# Reading a Minibinder Interface, Side Chain by Side Chain

Let's begin with a tryptophan. It sits on a strand of our target, a virulence factor domain-containing protein from Rhodobacterales, in a hydrophobic patch bordered by charged residues.

Here is the target: MSDLTLLCWRDIPAQIIVGKGRKAIKIQLSDKFEKAIDRCAMKANLKDSDSYLGEWKKLVFKHSESTDKEAAEKESDRLEQKFDAKTLKLYVDNDGWTPIQFK

And here is our starting minibinder, 91 residues long: MSLRELLNRFPRRVEEFLERISKNPDNAVDEFFDFLDNAREQIKDIRKAVREEGLGGLLPDVEEFVFDEVRSAQREFLRLLVEESEEEEEQ

Modelled complex:
């Protein structure tokens, strides 16, 4: 019923927000995500000065967990496991977009 | 406006953004996207000033400075987003 929002730069997630307003649960993902975004964003900025700023997006889903906290924690665990160092390197090598082998 | 004035103003605009979301976190995500749009316009002005003042040799250094400021702002935005409920008391 509640919304789960991912803040992403291109296809790399940075932040999880579940619910709305003051009571929303917010989880900042581990540093590796930010570092991956930084690598891609620096490269993109050198080629097209607007790419870093213009490629932030939000993705909104509905969740069916018992609580917003549980939904946030499960999504955090899912993303942390999915994006291991090898996977993040593949995303970075693909300029922050989902590599074709995962589509 | 001169390159020096634009470069001095940019960190102040970042601070103004961060102050707004600290004071009114309910719209922090929308404020972030508005900040990104405004920052893109300011960066265009900065690049124009670099070229008009004949300072093209400094462009890599200027780009790095601006990029670092925006990256730092984005990190602080994410930190403040997590902390907003703890700082919500009326003062």
């Amino acid at each position: 019923m509640s919304d789960l929002t991912l803040l992403c730069w291109r296809d790399i997630p940075a932040q999880i927000i579940v619910g709305k307003g003051r009571k929303a649960i917010k989880i900042q993902l581990s540093d590796k995500f930010e570092k991956a975004i930084d690598r891609c964003a620096m490269k993109a900025n050198l080629k097209d000065s607007d790419s870093y700023l213009g490629e932030w997006k939000k993705l909104v889903f509905k969740h069916s967990e018992s609580t917003d906290k549980e939904a946030a924690e499960k999504e955090s665990d899912r993303l942390e496991q999915k994006f291991d160092a090898k996977t993040l390197k593949l995303y970075v090598d693909n300029d922050g977009w989902t590599p074709i082998q995962f589509k | 406006m001169s390159l020096r004035e634009l470069l001095n103003r940019f960190p102040r605009r970042v601070e103004e953004f961060l102050e707004r979301i600290s004071k009114n976190p309910d719209n922090a995500v929308d404020e972030f996207f508005d900040f990104l749009d405004n920052a893109r316009e300011q960066i265009k002005d900065i690049r124009k000033a670099v070229r008009e003042e004949g300072l093209g040799g400094l462009l890599p250094d200027v780009e790095e400075f601006v990029f670092d400021e925006v990256r730092s702002a984005q990190r602080e935005f994410l930190r403040l987003l997590v902390e907003e409920s703890e700082e919500e008391e009326e003062q």

That tryptophan is target W56, and the binder lays its second and third helices across it. All the structures and binding effects we discuss come from computation, so please don't take them as laboratory results. Each mutant makes replacements in the best binder so far, which we call the reference.

## 1. Positions 40 and 71

We try R to K at position 40, in helix 2, and at position 71, in helix 3. Predicted binding is about the same, so we keep the starting design. Binder K40 still touches target L53 but gives up G54 and the salt bridge to D50. Binder K71 preserves the bridge to target D38.

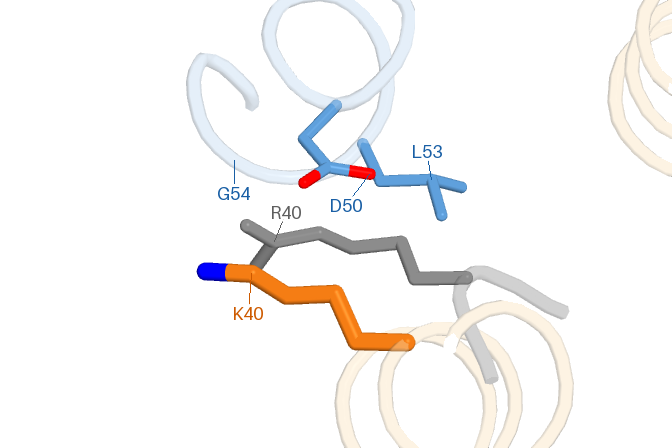
R to K at position 40 near target D50, L53 and G54, with the old side chain gray, the new orange and target residues blue. In every panel, a dashed line is a polar contact in that particular model; the description keeps to bonds found in a majority of the models.

## 2. Positions 75 and 77

In helix 3, R to N at position 75 with F to L at position 77 is computed to be neutral, and the reference stands. Binder N75 trades salt bridges for hydrogen bonds to target E34 and D38, perhaps an adequate substitute. The smaller L77 lets go of target L7.

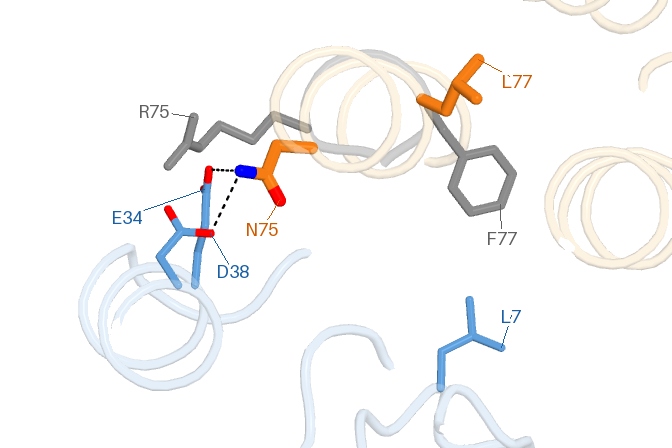
R to N at position 75 and F to L at position 77, near target L7, E34 and D38.

## 3. Positions 33 and 74

Now take F to Q at position 33 and Q to N at position 74. This mutant is predicted to bind worse, and we discard it. Both original side chains lie against target W56, one from each helix. Losing that cover may hurt, but the mutant cannot be placed reliably enough to tell.

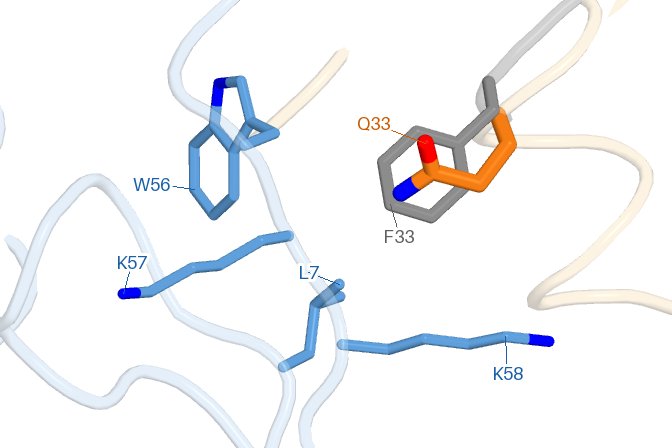
F to Q at position 33, near target L7, W56, K57 and K58.

## 4. Positions 32 and 40

With F to V at position 32 and R to T at position 40, predicted binding hardly moves. The shorter side chains lose packing on target W56 and the salt bridge to D50, respectively, so both interactions seem dispensable here. We keep the reference.

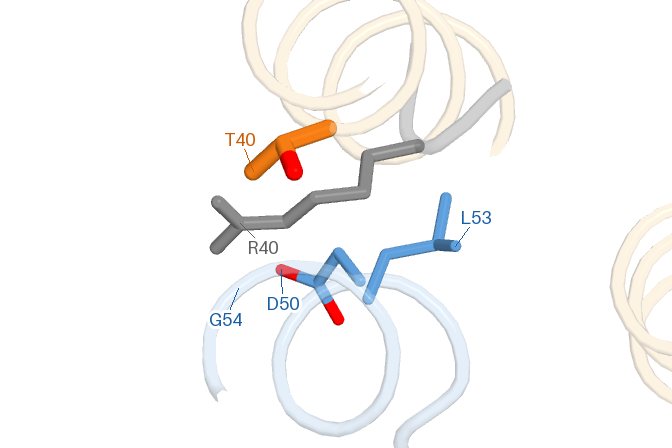
R to T at position 40, near target D50, L53 and G54.

## 5. Positions 30 and 84

D to N at position 30 plus E to D at position 84 is computed to make little difference, and neither is kept. Uncharged N30 forfeits the binder's salt bridge to target K58, while position 84 has no lasting contact either way.

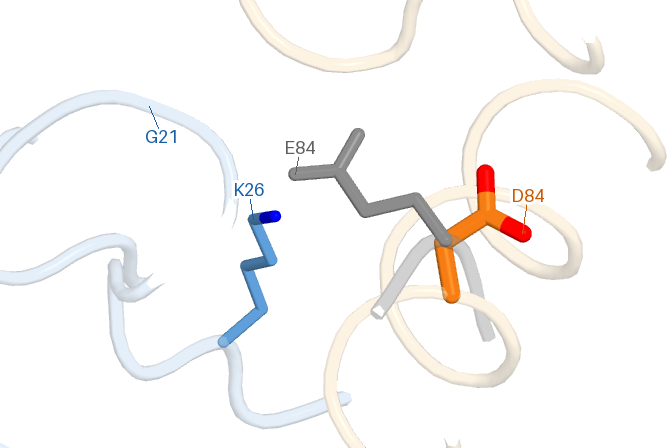
E to D at position 84, with target G21 and K26.

## 6. Positions 40 and 67

Next come R to H at position 40 and F to Y at position 67. Predicted binding is weaker, so we drop both. Binder F67 nestles among target A41, M42, N45 and Y52, where an added hydroxyl might fit poorly. Without a trustworthy model of the new complex, that remains a guess.

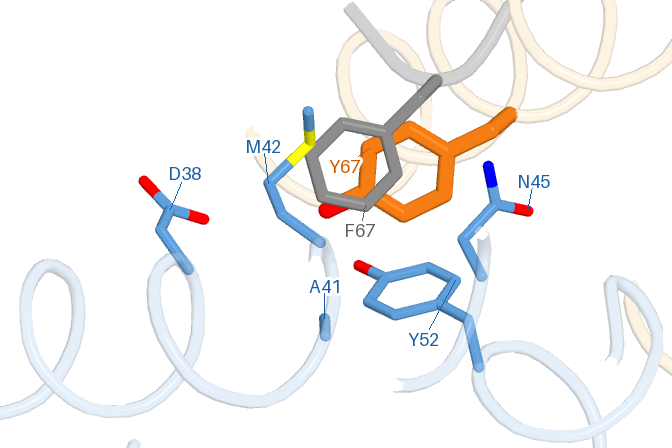
F to Y at position 67, near target A41, M42, N45 and Y52.

## 7. Positions 33 and 88

F to Y at position 33 with E to Q at position 88 is computed to be strongly unfavorable and is discarded. The mutant's placement is uncertain. It may bury a hydroxyl against target L7 and W56, and it removes the charge that pairs with target R22.

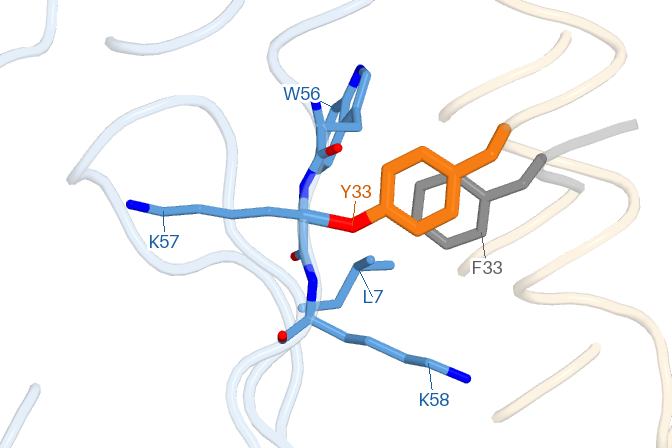
F to Y at position 33, near target L7, W56, K57 and K58.

## 8. Positions 63 and 75

Consider E to K at position 63 and R to K at position 75. Predicted binding is much stronger, and this becomes our reference. Where binder E63 only grazes target N45, K63 hydrogen-bonds to that residue's backbone and rests on target S49. Lysine can donate a hydrogen bond to a carbonyl, as charged glutamate cannot, which may explain part of the gain.

Meanwhile, binder K75 keeps the salt bridge to target D38 but loses the one to E34. Binder Q74 shifts its hydrogen bond from target Y52 to W56, and binder L78 gains a backbone hydrogen bond to target Q15.

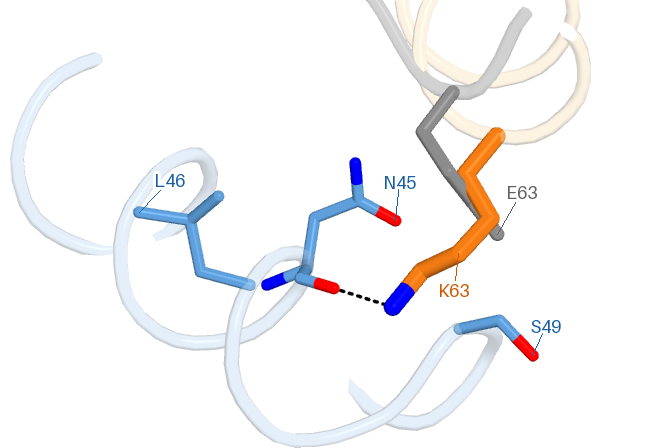
E to K at position 63, near target N45, L46 and S49.

## 9. Positions 29 and 81

The mutant with V to L at position 29 and L to V at position 81 is predicted to bind far worse, so the reference stays. Binder L29 gains packing on target L7 and I17, but V81 leaves target Q15 for K26. Distant hydrogen bonds to target N45 and S49 vanish too, suggesting that the binder shifts.

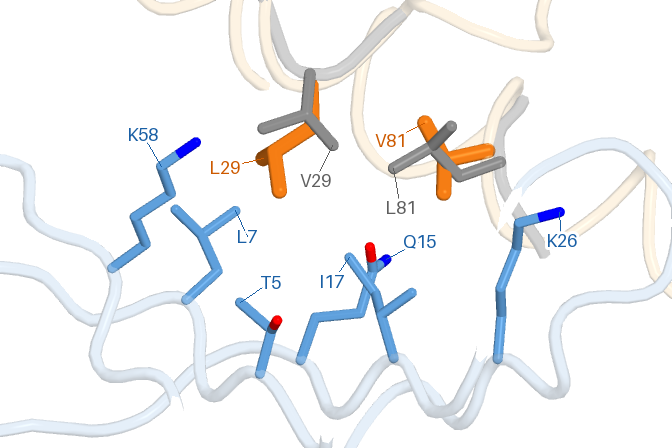
V to L at position 29 and L to V at position 81, near target L7, Q15, I17 and K26.

## 10. Positions 74 and 78

What about Q to V at position 74 and L to F at position 78? Predicted binding is essentially unchanged, and neither is adopted. Binder F78 spreads across target L7, A14, Q15 and W56, while binder V74 touches that tryptophan without hydrogen-bonding to it. Gains and losses may cancel.

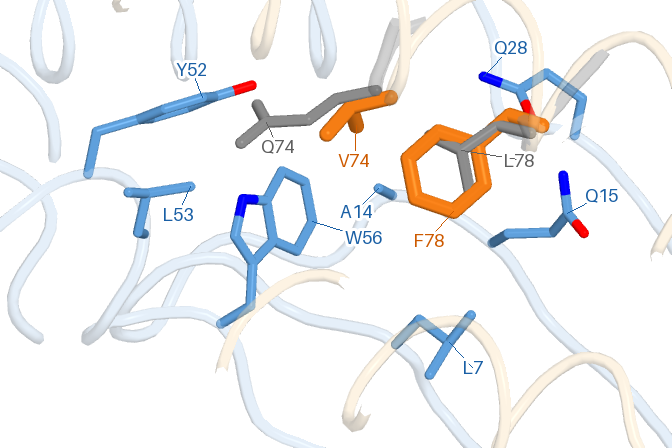
L to F at position 78 and Q to V at position 74, near target L7, A14, Q15 and W56.

## 11. Positions 47 and 63

R to M at position 47 with K to E at position 63 is computed to be highly unfavorable, and we keep neither. Binder M47, in helix 2, loses arginine's hold on target S49 and D50, and E63 loses the bond to target N45. Both helices seem to loosen around the same target loop.

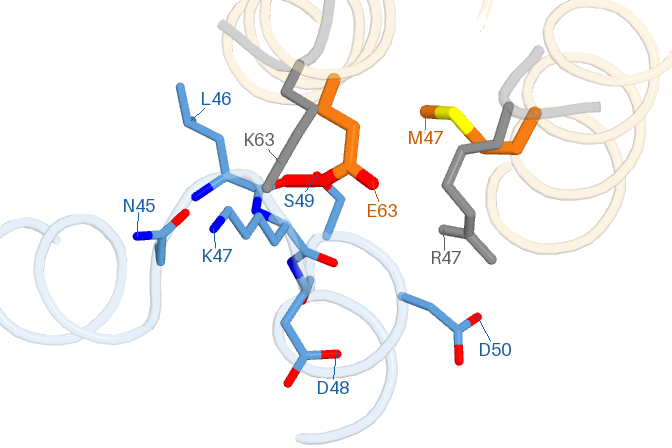
K to E at position 63 and R to M at position 47, near target N45, S49 and D50.

## 12. Positions 77 and 81

Here we have F to Y at position 77 and L to V at position 81. Predicted binding is far weaker, and the reference holds. Binder Y77 hydrogen-bonds to target Q15, but that glutamine loses its contacts with binder positions 78 and 81. The new bond may be poor compensation.

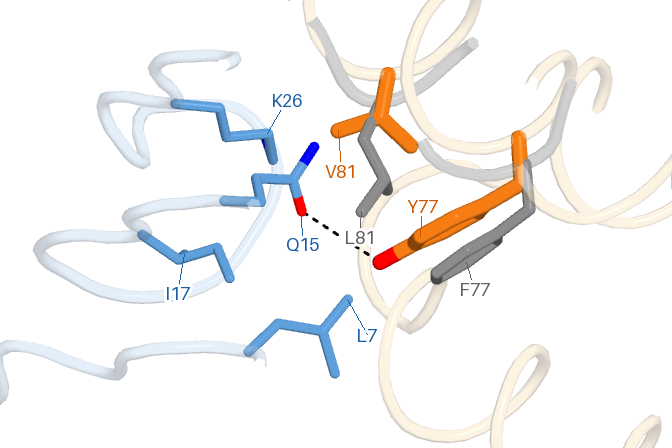
L to V at position 81 and F to Y at position 77, near target L7, Q15, I17 and K26.

## 13. Positions 63 and 77

Combine K to E at position 63 with F to Y at position 77, and the mutant is predicted to bind much worse. Binder E63 bonds to target S49 instead of the N45 backbone, while Y77 still leans on target L7. Either replacement could be responsible, and we drop both.

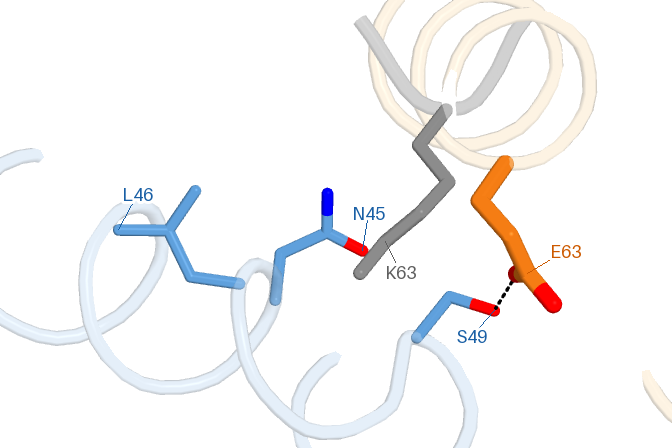
K to E at position 63, near target N45, L46 and S49.

## 14. Positions 47 and 66

Now we pair R to M at position 47 with V to L at position 66. This mutant is predicted to bind better and becomes the reference. Binder M47 rests on target S49 without arginine's polar bonds, and L66, like the valine, only brushes target Y52.

So look at the neighbors. Binder L36 gains packing on target L53, and binder R40 reaches target G54 and the D50 backbone. Helix 2 may settle more snugly, though we cannot credit either replacement alone.

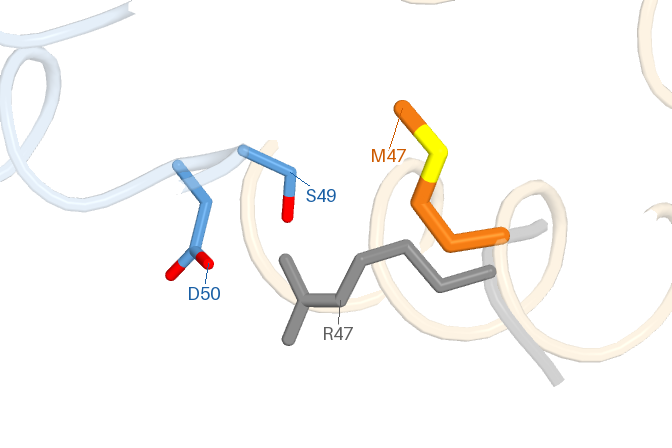
R to M at position 47, near target S49 and D50.

## 15. Positions 1 and 60

M to P at position 1 and P to D at position 60 leave predicted binding about level, so the reference remains. These sites, at the binder's terminus and in helix 3, have no stable target contact before or after.

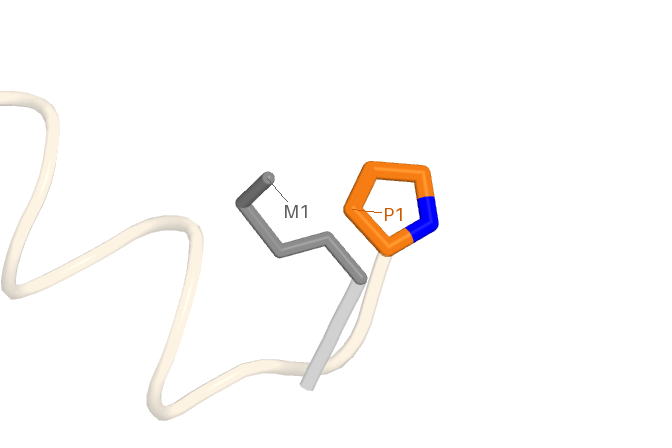
M to P at position 1, with no target residue close enough to draw.

## 16. Positions 63 and 78

K to E at position 63 with L to F at position 78 is computed to be unfavorable and is set aside. Binder F78 again broadens its packing, and E63 exchanges the bond to target N45 for bonds to S49. Since mutant 10 tolerates F78, suspicion falls on the charge reversal, perhaps because target D48 is nearby.

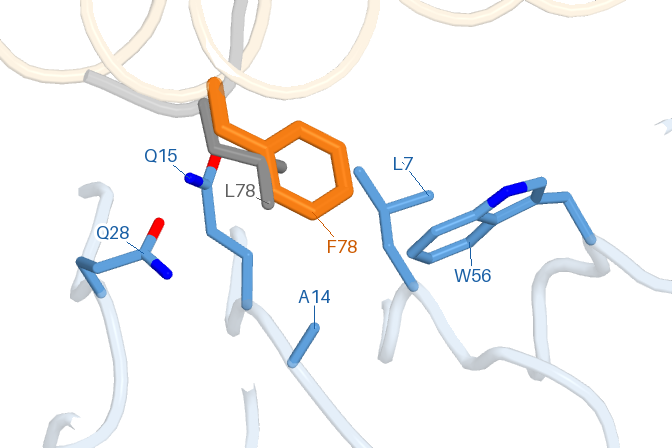
L to F at position 78, near target L7, A14, Q15 and W56.

## 17. Positions 19 and 67

With E to Q at position 19 and F to M at position 67, predicted binding is much weaker, and we retain the reference. Position 19, in helix 1, stays clear of the target. Binder M67 reaches target L53 but abandons A41 and M42, suggesting that a flexible chain cannot fill the ring's place.

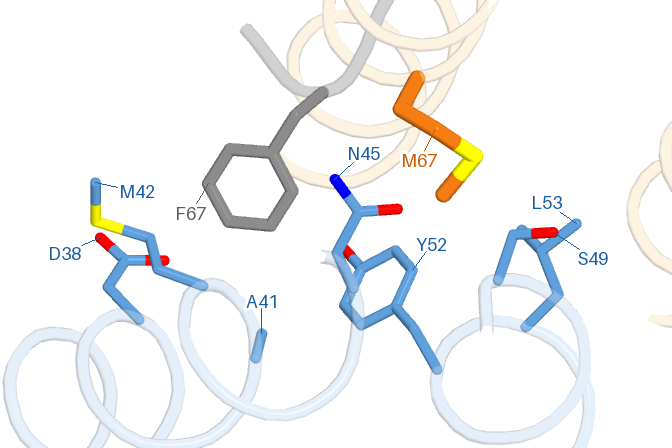
F to M at position 67, near target A41, M42, N45, Y52 and L53.

## 18. Positions 67 and 74

Take F to M at position 67 with Q to V at position 74. The mutant is predicted to bind far worse and is discarded. Binder M67 again misses target A41 and M42, and V74 loses the hydrogen bond to target W56. Mutant 10 tolerates V74, so methionine is the likelier cause.

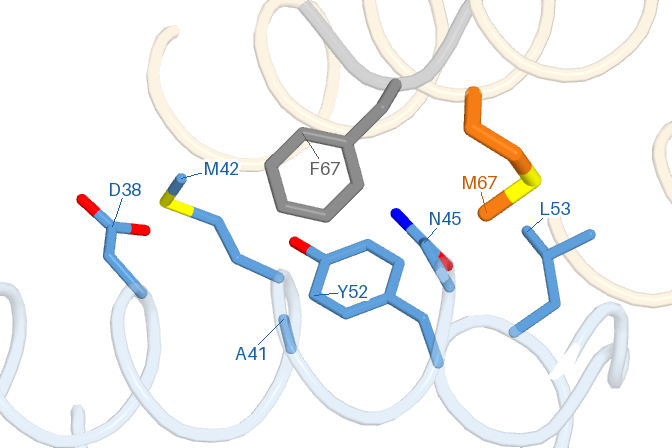
F to M at position 67, near target D38, A41, M42 and Y52.

## 19. Positions 25 and 77

P to Y at position 25, in a loop, with F to Y at position 77 is computed to be very unfavorable, and neither is kept. Position 25 still meets target R22, and position 77 still skims target L7, so local contacts don't explain it. Elsewhere, helix 2 loses contacts with target D50 and L53.

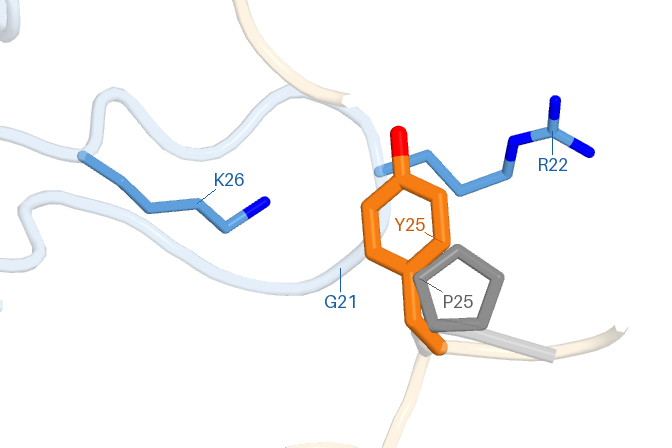
P to Y at position 25, near target G21, R22 and K26.

## What this target asks of a binder

Our best design is mutant 14, which carries M47, K63, L66 and K75 and is predicted to bind far better than the start.

Here is its sequence: MSLRELLNRFPRRVEEFLERISKNPDNAVDEFFDFLDNAREQIKDIMKAVREEGLGGLLPDVKEFLFDEVRSAQKEFLRLLVEESEEEEEQ

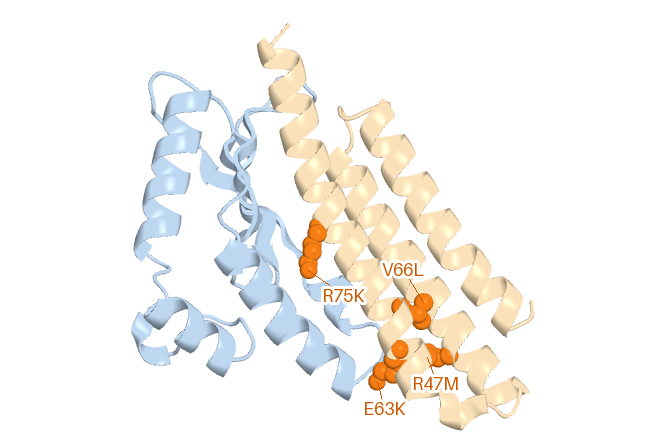
The whole final complex, with the target pale blue, the binder pale orange and side chains that differ from the start as orange spheres.

So what should you take home? The predictions favor a hydrophobic center, with binder F33 against target L7 and W56, binder L36 and V70 around target L53, and binder F67 beside target A41 and M42. At the edges, they favor lysine at position 63 to meet the target N45 backbone, and leucine at position 81 against target Q15. Binder M47 and L66 are favored as a pair. The salt bridges from binder positions 30, 40 and 75 look negotiable.

The predictions argue against glutamate at binder position 63, valine at 81, tyrosine at 77, and the tested substitutes for phenylalanine at 33 and 67. Each warning is an inference from paired replacements, but together they favor keeping the central rings nonpolar and offering the target's backbone a hydrogen-bond donor at the rim.